Interviewer: The target is a DUF6673 domain-containing protein from Clostridium, possibly just one domain of it: MIKINGVEFEFDPFDADEVEKGEKELEKVARKLENPPKNLKSKSESIRYTVKCVGDFLNAVLGEDAAEKVFKGKANFRIAMKAFIEMKEEMVKQDIELEKYMENKLGKYSPNRLERRKNNFNKNKRR
The starting binder is a nanobody of 113 residues, numbered straight along the chain: QVQLQESGGGLVQAGGSLRLSCAASGNDVNPIFMGWYRQAPGKEREFVAAIARTELTIYADSVKGRFTISRDNAKNTVYLQMNSLKPEDTAVYYCASLPRDYWGQGTQVTVSS
Where does the binder sit?

Designer: On a mostly helical face of the target. Every structure and every outcome we discuss is a computer prediction, not a laboratory measurement. The face has a greasy strip, with Leu33, Phe77, Met81, Phe84 and Ile85, bordered by charged residues such as Glu27, Glu34, Lys82 and Lys88. In the starting model, the binder's Phe33 (CDR1) and its Leu56 and Ile58 (CDR2) lie against the strip. In CDR3, Pro99 nestles among Ala30, Leu33, Glu34 and Phe84, Arg100 forms salt bridges with Glu27 and Glu34, and Asp101 forms one with Lys88.

Interviewer: Take CDR2 first. What does isoleucine 58 to arginine do?

Designer: Predicted affinity falls sharply, so the start remains the running best. Ile58 rests on the target's Met81 and Lys82, and the arginine variant has no reliable predicted placement. A likely reason is charge: arginine brings a positive group to a spot beside Lys82.

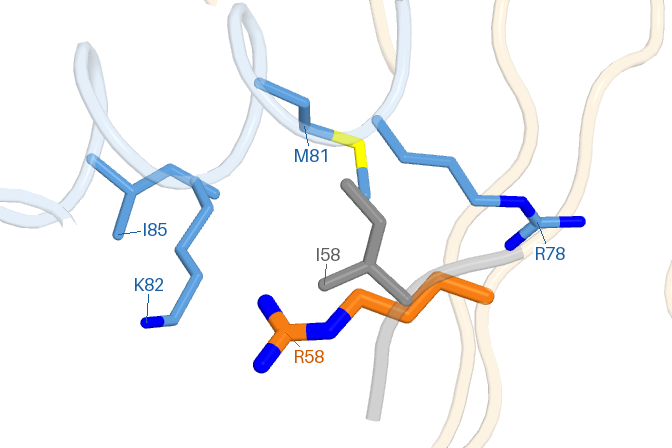
Isoleucine 58 to arginine, with the old side chain in gray, the new one in orange and the target's Arg78, Met81, Lys82 and Ile85 in blue. Each close-up shows one of several predicted models, with close polar atoms joined by dashes; the text goes by what most predictions agree on, which may be fewer bonds.

Interviewer: And in CDR3, leucine 98 to phenylalanine?

Designer: That mutation is predicted to be neutral, and it is not carried forward. Leu98 only grazes the target's Lys88, whereas Phe98 reaches Ile85. The added contact is greasy against greasy, yet it brings no predicted gain, and the contacts don't say why.

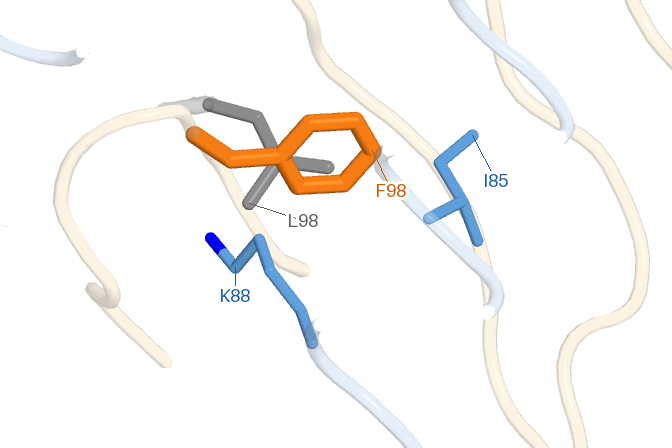
Leucine 98 to phenylalanine, near the target's Ile85 and Lys88.

Interviewer: What about the same residue going the other way in size, leucine 98 to glycine?

Designer: It is predicted to diminish binding, and the running best stands. Leu98 had little contact to lose, and the variant's pose is too uncertain to read. Perhaps glycine, with no side chain, leaves the loop too flexible.

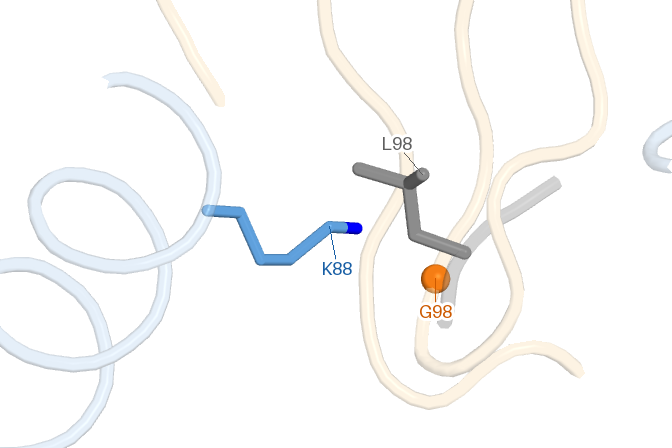
Leucine 98 to glycine, near the target's Lys88.

Interviewer: Next is a double variant: isoleucine 58 to arginine with aspartic acid 101 to proline.

Designer: The pair is expected to reduce affinity by a wide margin, so neither mutation is kept. Arginine 58 alone already gave a large predicted drop. Proline 101 also gives up the salt bridge between Asp101 and the target's Lys88, but its own share can't be separated, and the pose is not dependable.

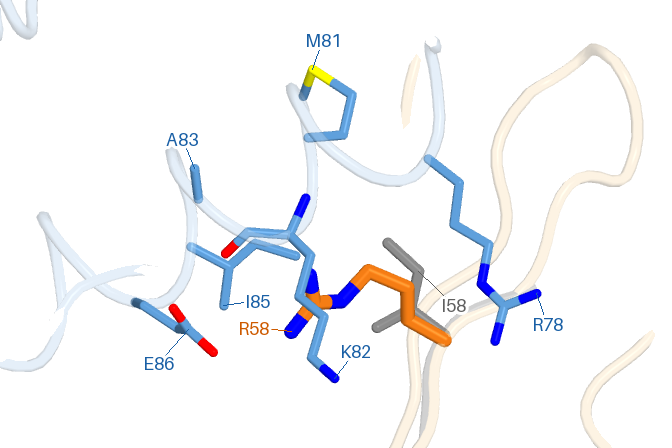
Isoleucine 58 to arginine, with the variant laid onto the earlier design's pose, near the target's Arg78, Met81, Lys82, Ala83, Ile85 and Glu86.

Interviewer: Another pair: phenylalanine 33 to tyrosine in CDR1 and arginine 100 to proline in CDR3.

Designer: Together they are predicted to be harmful, and the running best is unchanged. Phe33 sits on the target's Phe77 and Met81, and Arg100 pairs with Glu27 and Glu34. Proline has no charge to offer those two acids, which may be part of the problem. Still, no variant tests either mutation alone, and the model gives no trustworthy pose.

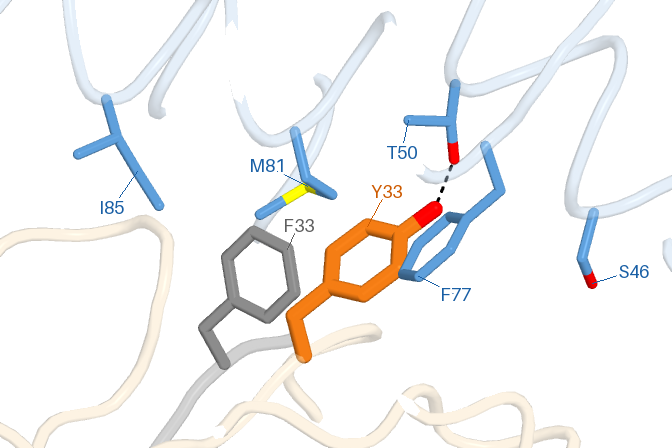
Phenylalanine 33 to tyrosine, near the target's Ser46, Thr50, Phe77, Met81 and Ile85.

Interviewer: Now proline 99 to leucine, again in CDR3.

Designer: Predicted affinity rises, and Leu99 is carried forward. It keeps the contacts with the target's Leu33, Glu34 and Phe84, though not Ala30. The backbone hydrogen bond to Lys88 passes from residue 99 to Leu98, and Tyr37 lets go of Glu89. My inference is that leucine's longer, more flexible greasy side chain suits this greasy pocket.

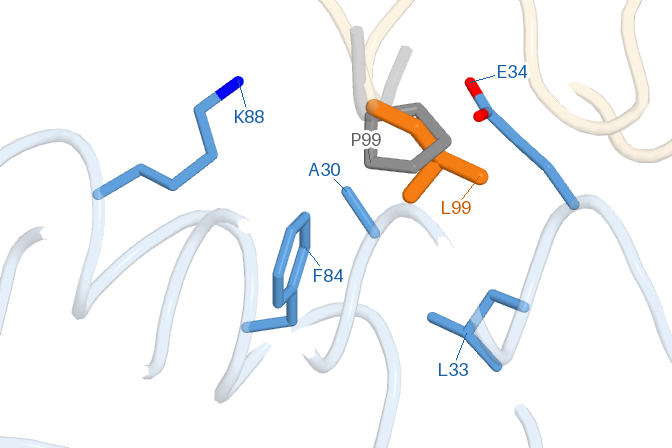
Proline 99 to leucine, near the target's Ala30, Leu33, Glu34, Phe84 and Lys88.

Interviewer: On top of that, leucine 98 to isoleucine together with aspartic acid 101 to tyrosine?

Designer: This pair is predicted to be beneficial, and both mutations join the running best. Ile98 keeps its place on the target's Ile85 and its backbone hydrogen bond to Lys88, and adds Phe84. Asp101, which had moved to Asn120 in the previous model, becomes a tyrosine lying against Leu26, Lys88 and Val92. The large aromatic ring probably helps by covering more of the surface, but the two mutations were not tested apart.

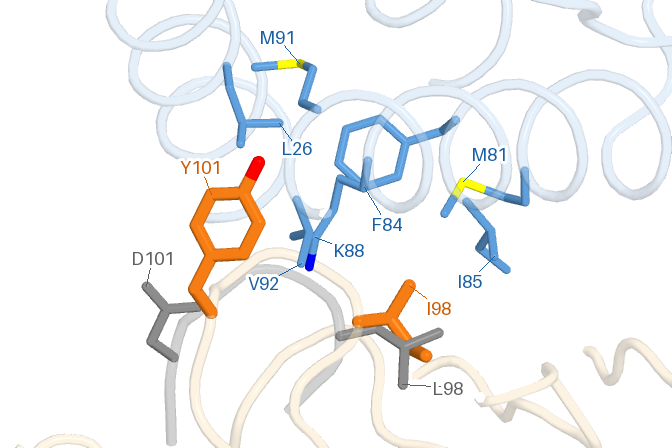
Aspartic acid 101 to tyrosine and leucine 98 to isoleucine, near the target's Leu26, Met81, Phe84, Ile85, Lys88, Met91 and Val92.

Interviewer: Then isoleucine 98 to valine with leucine 99 to phenylalanine?

Designer: The pair is predicted to be strongly deleterious, so Ile98 and Leu99 stay. Both residues touch the target's Phe84, with Ile98 also on Ile85 and Leu99 on Leu33. The variant's pose can't be trusted. Phenylalanine may be too bulky for the pocket at 99, though this pair alone can't show which mutation does the damage.

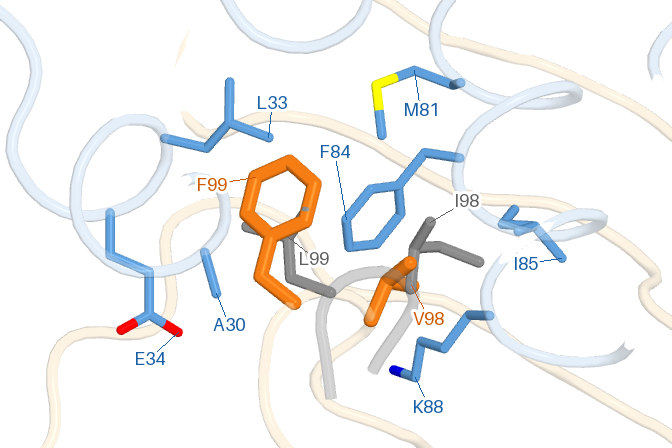
Leucine 99 to phenylalanine and isoleucine 98 to valine, near the target's Ala30, Leu33, Glu34, Met81, Phe84, Ile85 and Lys88.

Interviewer: Leucine 99 to tyrosine, on its own?

Designer: Predicted affinity falls a long way, and the running best holds. The contacts don't explain it: Tyr99 touches Leu33 and Phe84 as leucine did, and adds Glu34 and Met81. One visible cost is that Tyr101 loses Leu26 as the pose shifts. Tyrosine's size and polar hydroxyl may suit this greasy spot poorly.

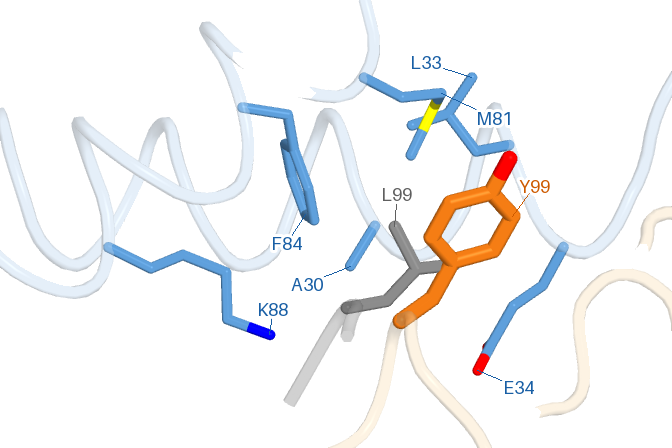
Leucine 99 to tyrosine, near the target's Ala30, Leu33, Glu34, Met81, Phe84 and Lys88.

Interviewer: Back to CDR2, with leucine 56 to valine.

Designer: No real change in binding is predicted, and Leu56 is retained. Leu56 rests on the target's Phe77, while Val56 touches Phe77, Arg78 and Met81. Elsewhere the shifted pose gives up a salt bridge between Asp61 and Lys82. Both side chains are greasy, which may be why the swap costs so little.

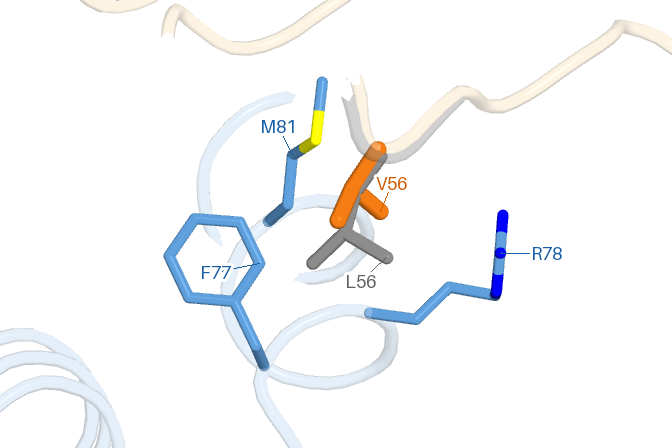
Leucine 56 to valine, with the old binder laid onto the new pose, near the target's Phe77, Arg78 and Met81.

Interviewer: What happens with leucine 99 to proline?

Designer: It is expected to reduce affinity greatly, and Leu99 stays. This restores the starting residue, but in a loop that now carries Ile98 and Tyr101. Leu99's contacts with the target's Leu33 and Phe84 have no dependable counterpart in the variant. Proline's rigidity may clash with the loop's new shape.

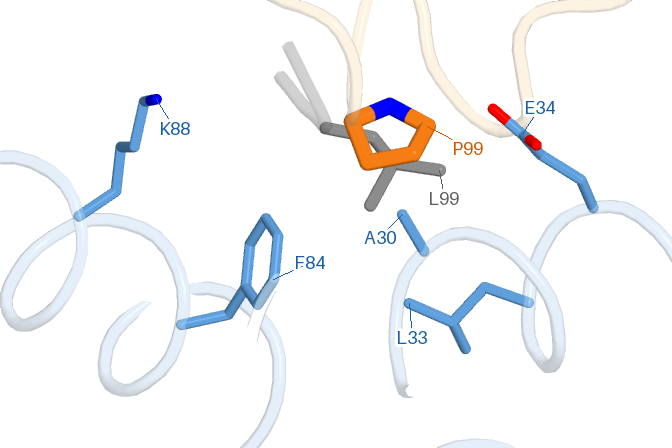
Leucine 99 to proline, near the target's Ala30, Leu33, Glu34, Phe84 and Lys88.

Interviewer: And isoleucine 98 to glutamine with tyrosine 101 to glycine?

Designer: The double variant is predicted to diminish binding, so it is set aside. Gln98 still touches the target's Ile85 but loses Phe84 and the backbone hydrogen bond to Lys88. Gly101 keeps only a trace of contact with Lys88, where Tyr101 also covered Leu26 and Val92. Losing that ring probably matters, but the shares can't be divided.

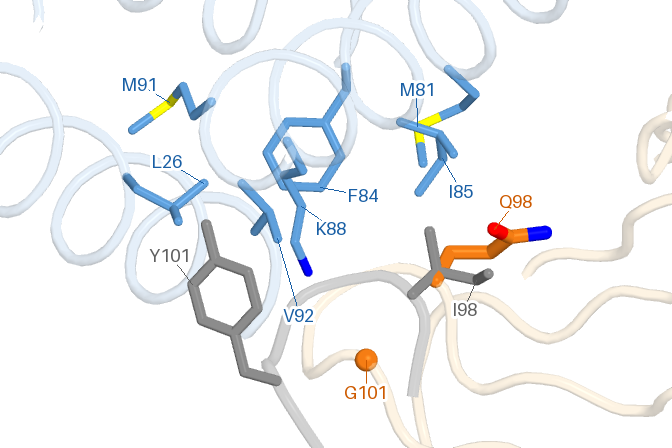
Isoleucine 98 to glutamine and tyrosine 101 to glycine, near the target's Leu26, Met81, Phe84, Ile85, Lys88, Met91 and Val92.

Interviewer: Isoleucine 58 to leucine, paired with isoleucine 98 to glycine?

Designer: A large predicted loss, and neither is adopted. Ile58 sits on the target's Phe77, Met81 and Lys82, and Ile98 on Phe84 and Ile85. Glycine removes a greasy side chain outright, so it is the likelier culprit, but the pair doesn't prove that, and the model offers no firm pose.

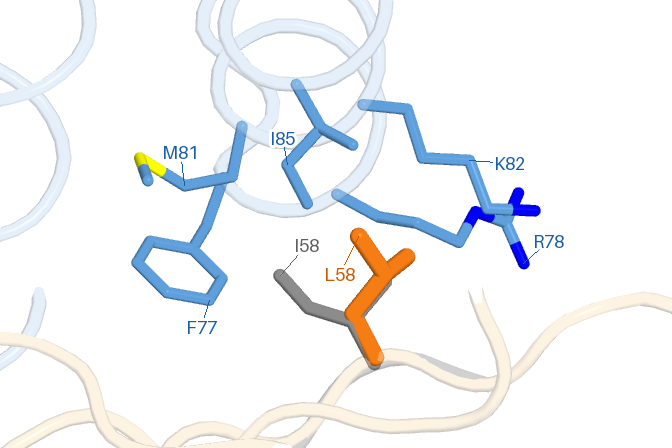
Isoleucine 58 to leucine, with the variant laid onto the earlier design's pose, near the target's Phe77, Arg78, Met81, Lys82 and Ile85.

Interviewer: Serine 97 to tyrosine, at the start of CDR3?

Designer: This one is predicted to boost binding, and Tyr97 enters the running best. Ser97 made only slight contact with the target's Lys88. Tyr97 lies against Glu34 and hydrogen-bonds with it, a sensible match between a polar hydroxyl and an acid. Tyr101 also gains a side-chain hydrogen bond to Lys88's backbone.

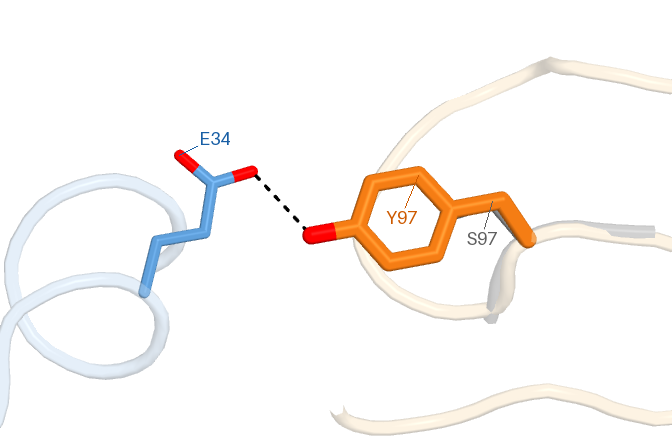
Serine 97 to tyrosine, with the old binder laid onto the new pose, near the target's Glu34.

Interviewer: How does tyrosine 97 to methionine compare?

Designer: Predicted affinity falls, and Tyr97 remains. Met97 loses both the packing and the hydrogen bond at the target's Glu34, leaving a light touch on Lys88. Methionine has no hydroxyl to offer the acid, which fits the drop.

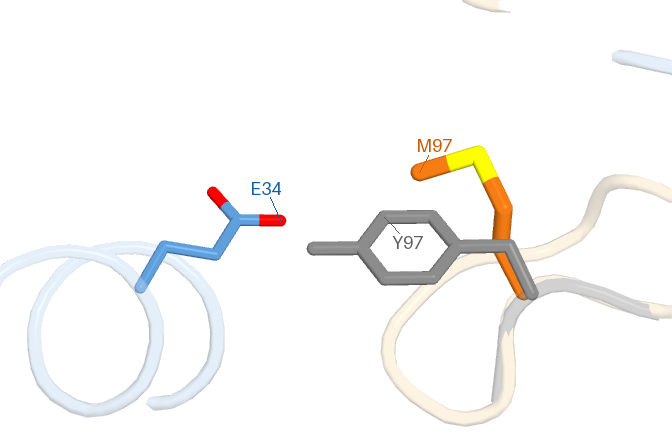
Tyrosine 97 to methionine, near the target's Glu34.

Interviewer: A CDR2 pair now: threonine 54 to glutamic acid and isoleucine 58 to leucine.

Designer: Together they are predicted to be deleterious, and the running best is unchanged. Thr54 has no lasting contact, and Glu54 gains only Ser46. Leu58 keeps the target's Lys82 and picks up Arg78, but leaves Phe77 and Met81. Arg100 and Tyr101 also lose their hydrogen bonds to Lys88. Less greasy contact at 58 may contribute, but the blame can't be assigned.

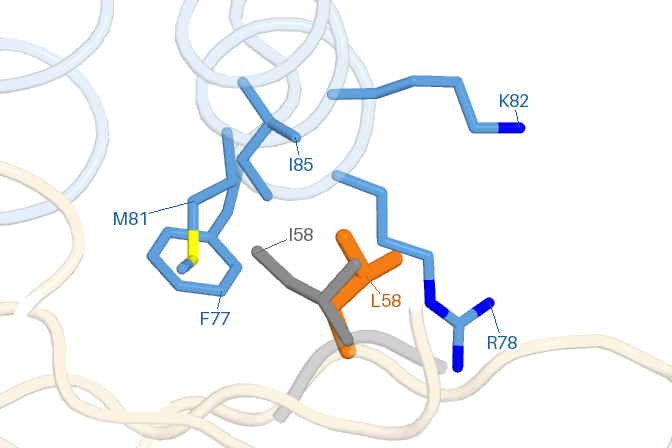
Isoleucine 58 to leucine, from the variant that also carries glutamic acid 54, near the target's Phe77, Arg78, Met81, Lys82 and Ile85.

Interviewer: And threonine 54 to phenylalanine, with the same isoleucine 58 to leucine?

Designer: The pair is expected to enhance affinity, and both mutations are carried forward. Phe54 covers the target's Lys41, Ser42, Lys43 and Ser46, and Leu58 touches Arg78, Met81 and Lys82. Arg53 gains a side-chain hydrogen bond to Leu40's backbone, while Arg45 loses its salt bridge with Glu89. Since Leu58 is common to both pairs, the predictions favor phenylalanine over glutamic acid at 54, probably for its broad greasy ring.

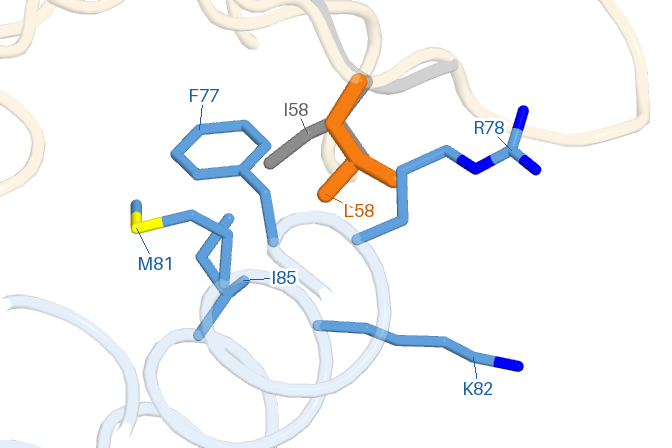
Isoleucine 58 to leucine, from the variant that also carries phenylalanine 54, near the target's Phe77, Arg78, Met81, Lys82 and Ile85.

Interviewer: So which design comes out as the overall best?

Designer: That last variant, with Phe54, Leu58, Tyr97, Ile98, Leu99 and Tyr101. It is predicted to bind far better than the start, though whether it binds in reality is unknown. Its sequence: QVQLQESGGGLVQAGGSLRLSCAASGNDVNPIFMGWYRQAPGKEREFVAAIARFELTLYADSVKGRFTISRDNAKNTVYLQMNSLKPEDTAVYYCAYILRYYWGQGTQVTVSS

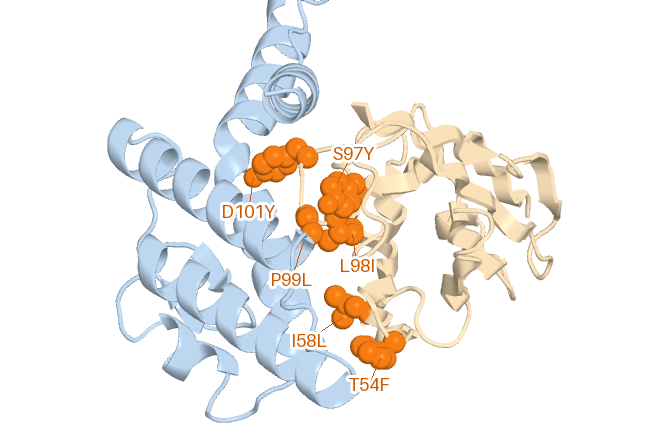
The whole final complex, with the target in pale blue, the binder in pale orange and the side chains that differ from the start as orange spheres.

Interviewer: What does this target want from a binder?

Designer: The predictions favor a CDR3 that is greasy in the middle and aromatic on both sides. Position 99 faces Leu33 and Phe84 and wants leucine: tyrosine and a return to proline each cost a lot, and phenylalanine failed in a pair. Position 98, by Ile85, wants a greasy side chain; avoid glycine, which did worse alone. Isoleucine there arrived together with Tyr101, so their credit is shared.

Position 97 wants tyrosine to meet Glu34, since serine and methionine both do worse. Arg100 is worth keeping for Glu27 and Glu34, although its only replacement was tested in a pair.

In CDR2, position 58 needs a greasy residue and should not be arginine, given Lys82 nearby. Leucine works there alongside Phe54, but its own effect is unresolved. Position 56 accepts leucine or valine. At 54, a broad aromatic ring over Lys41 and Lys43 looks better than an acid, even beside those lysines.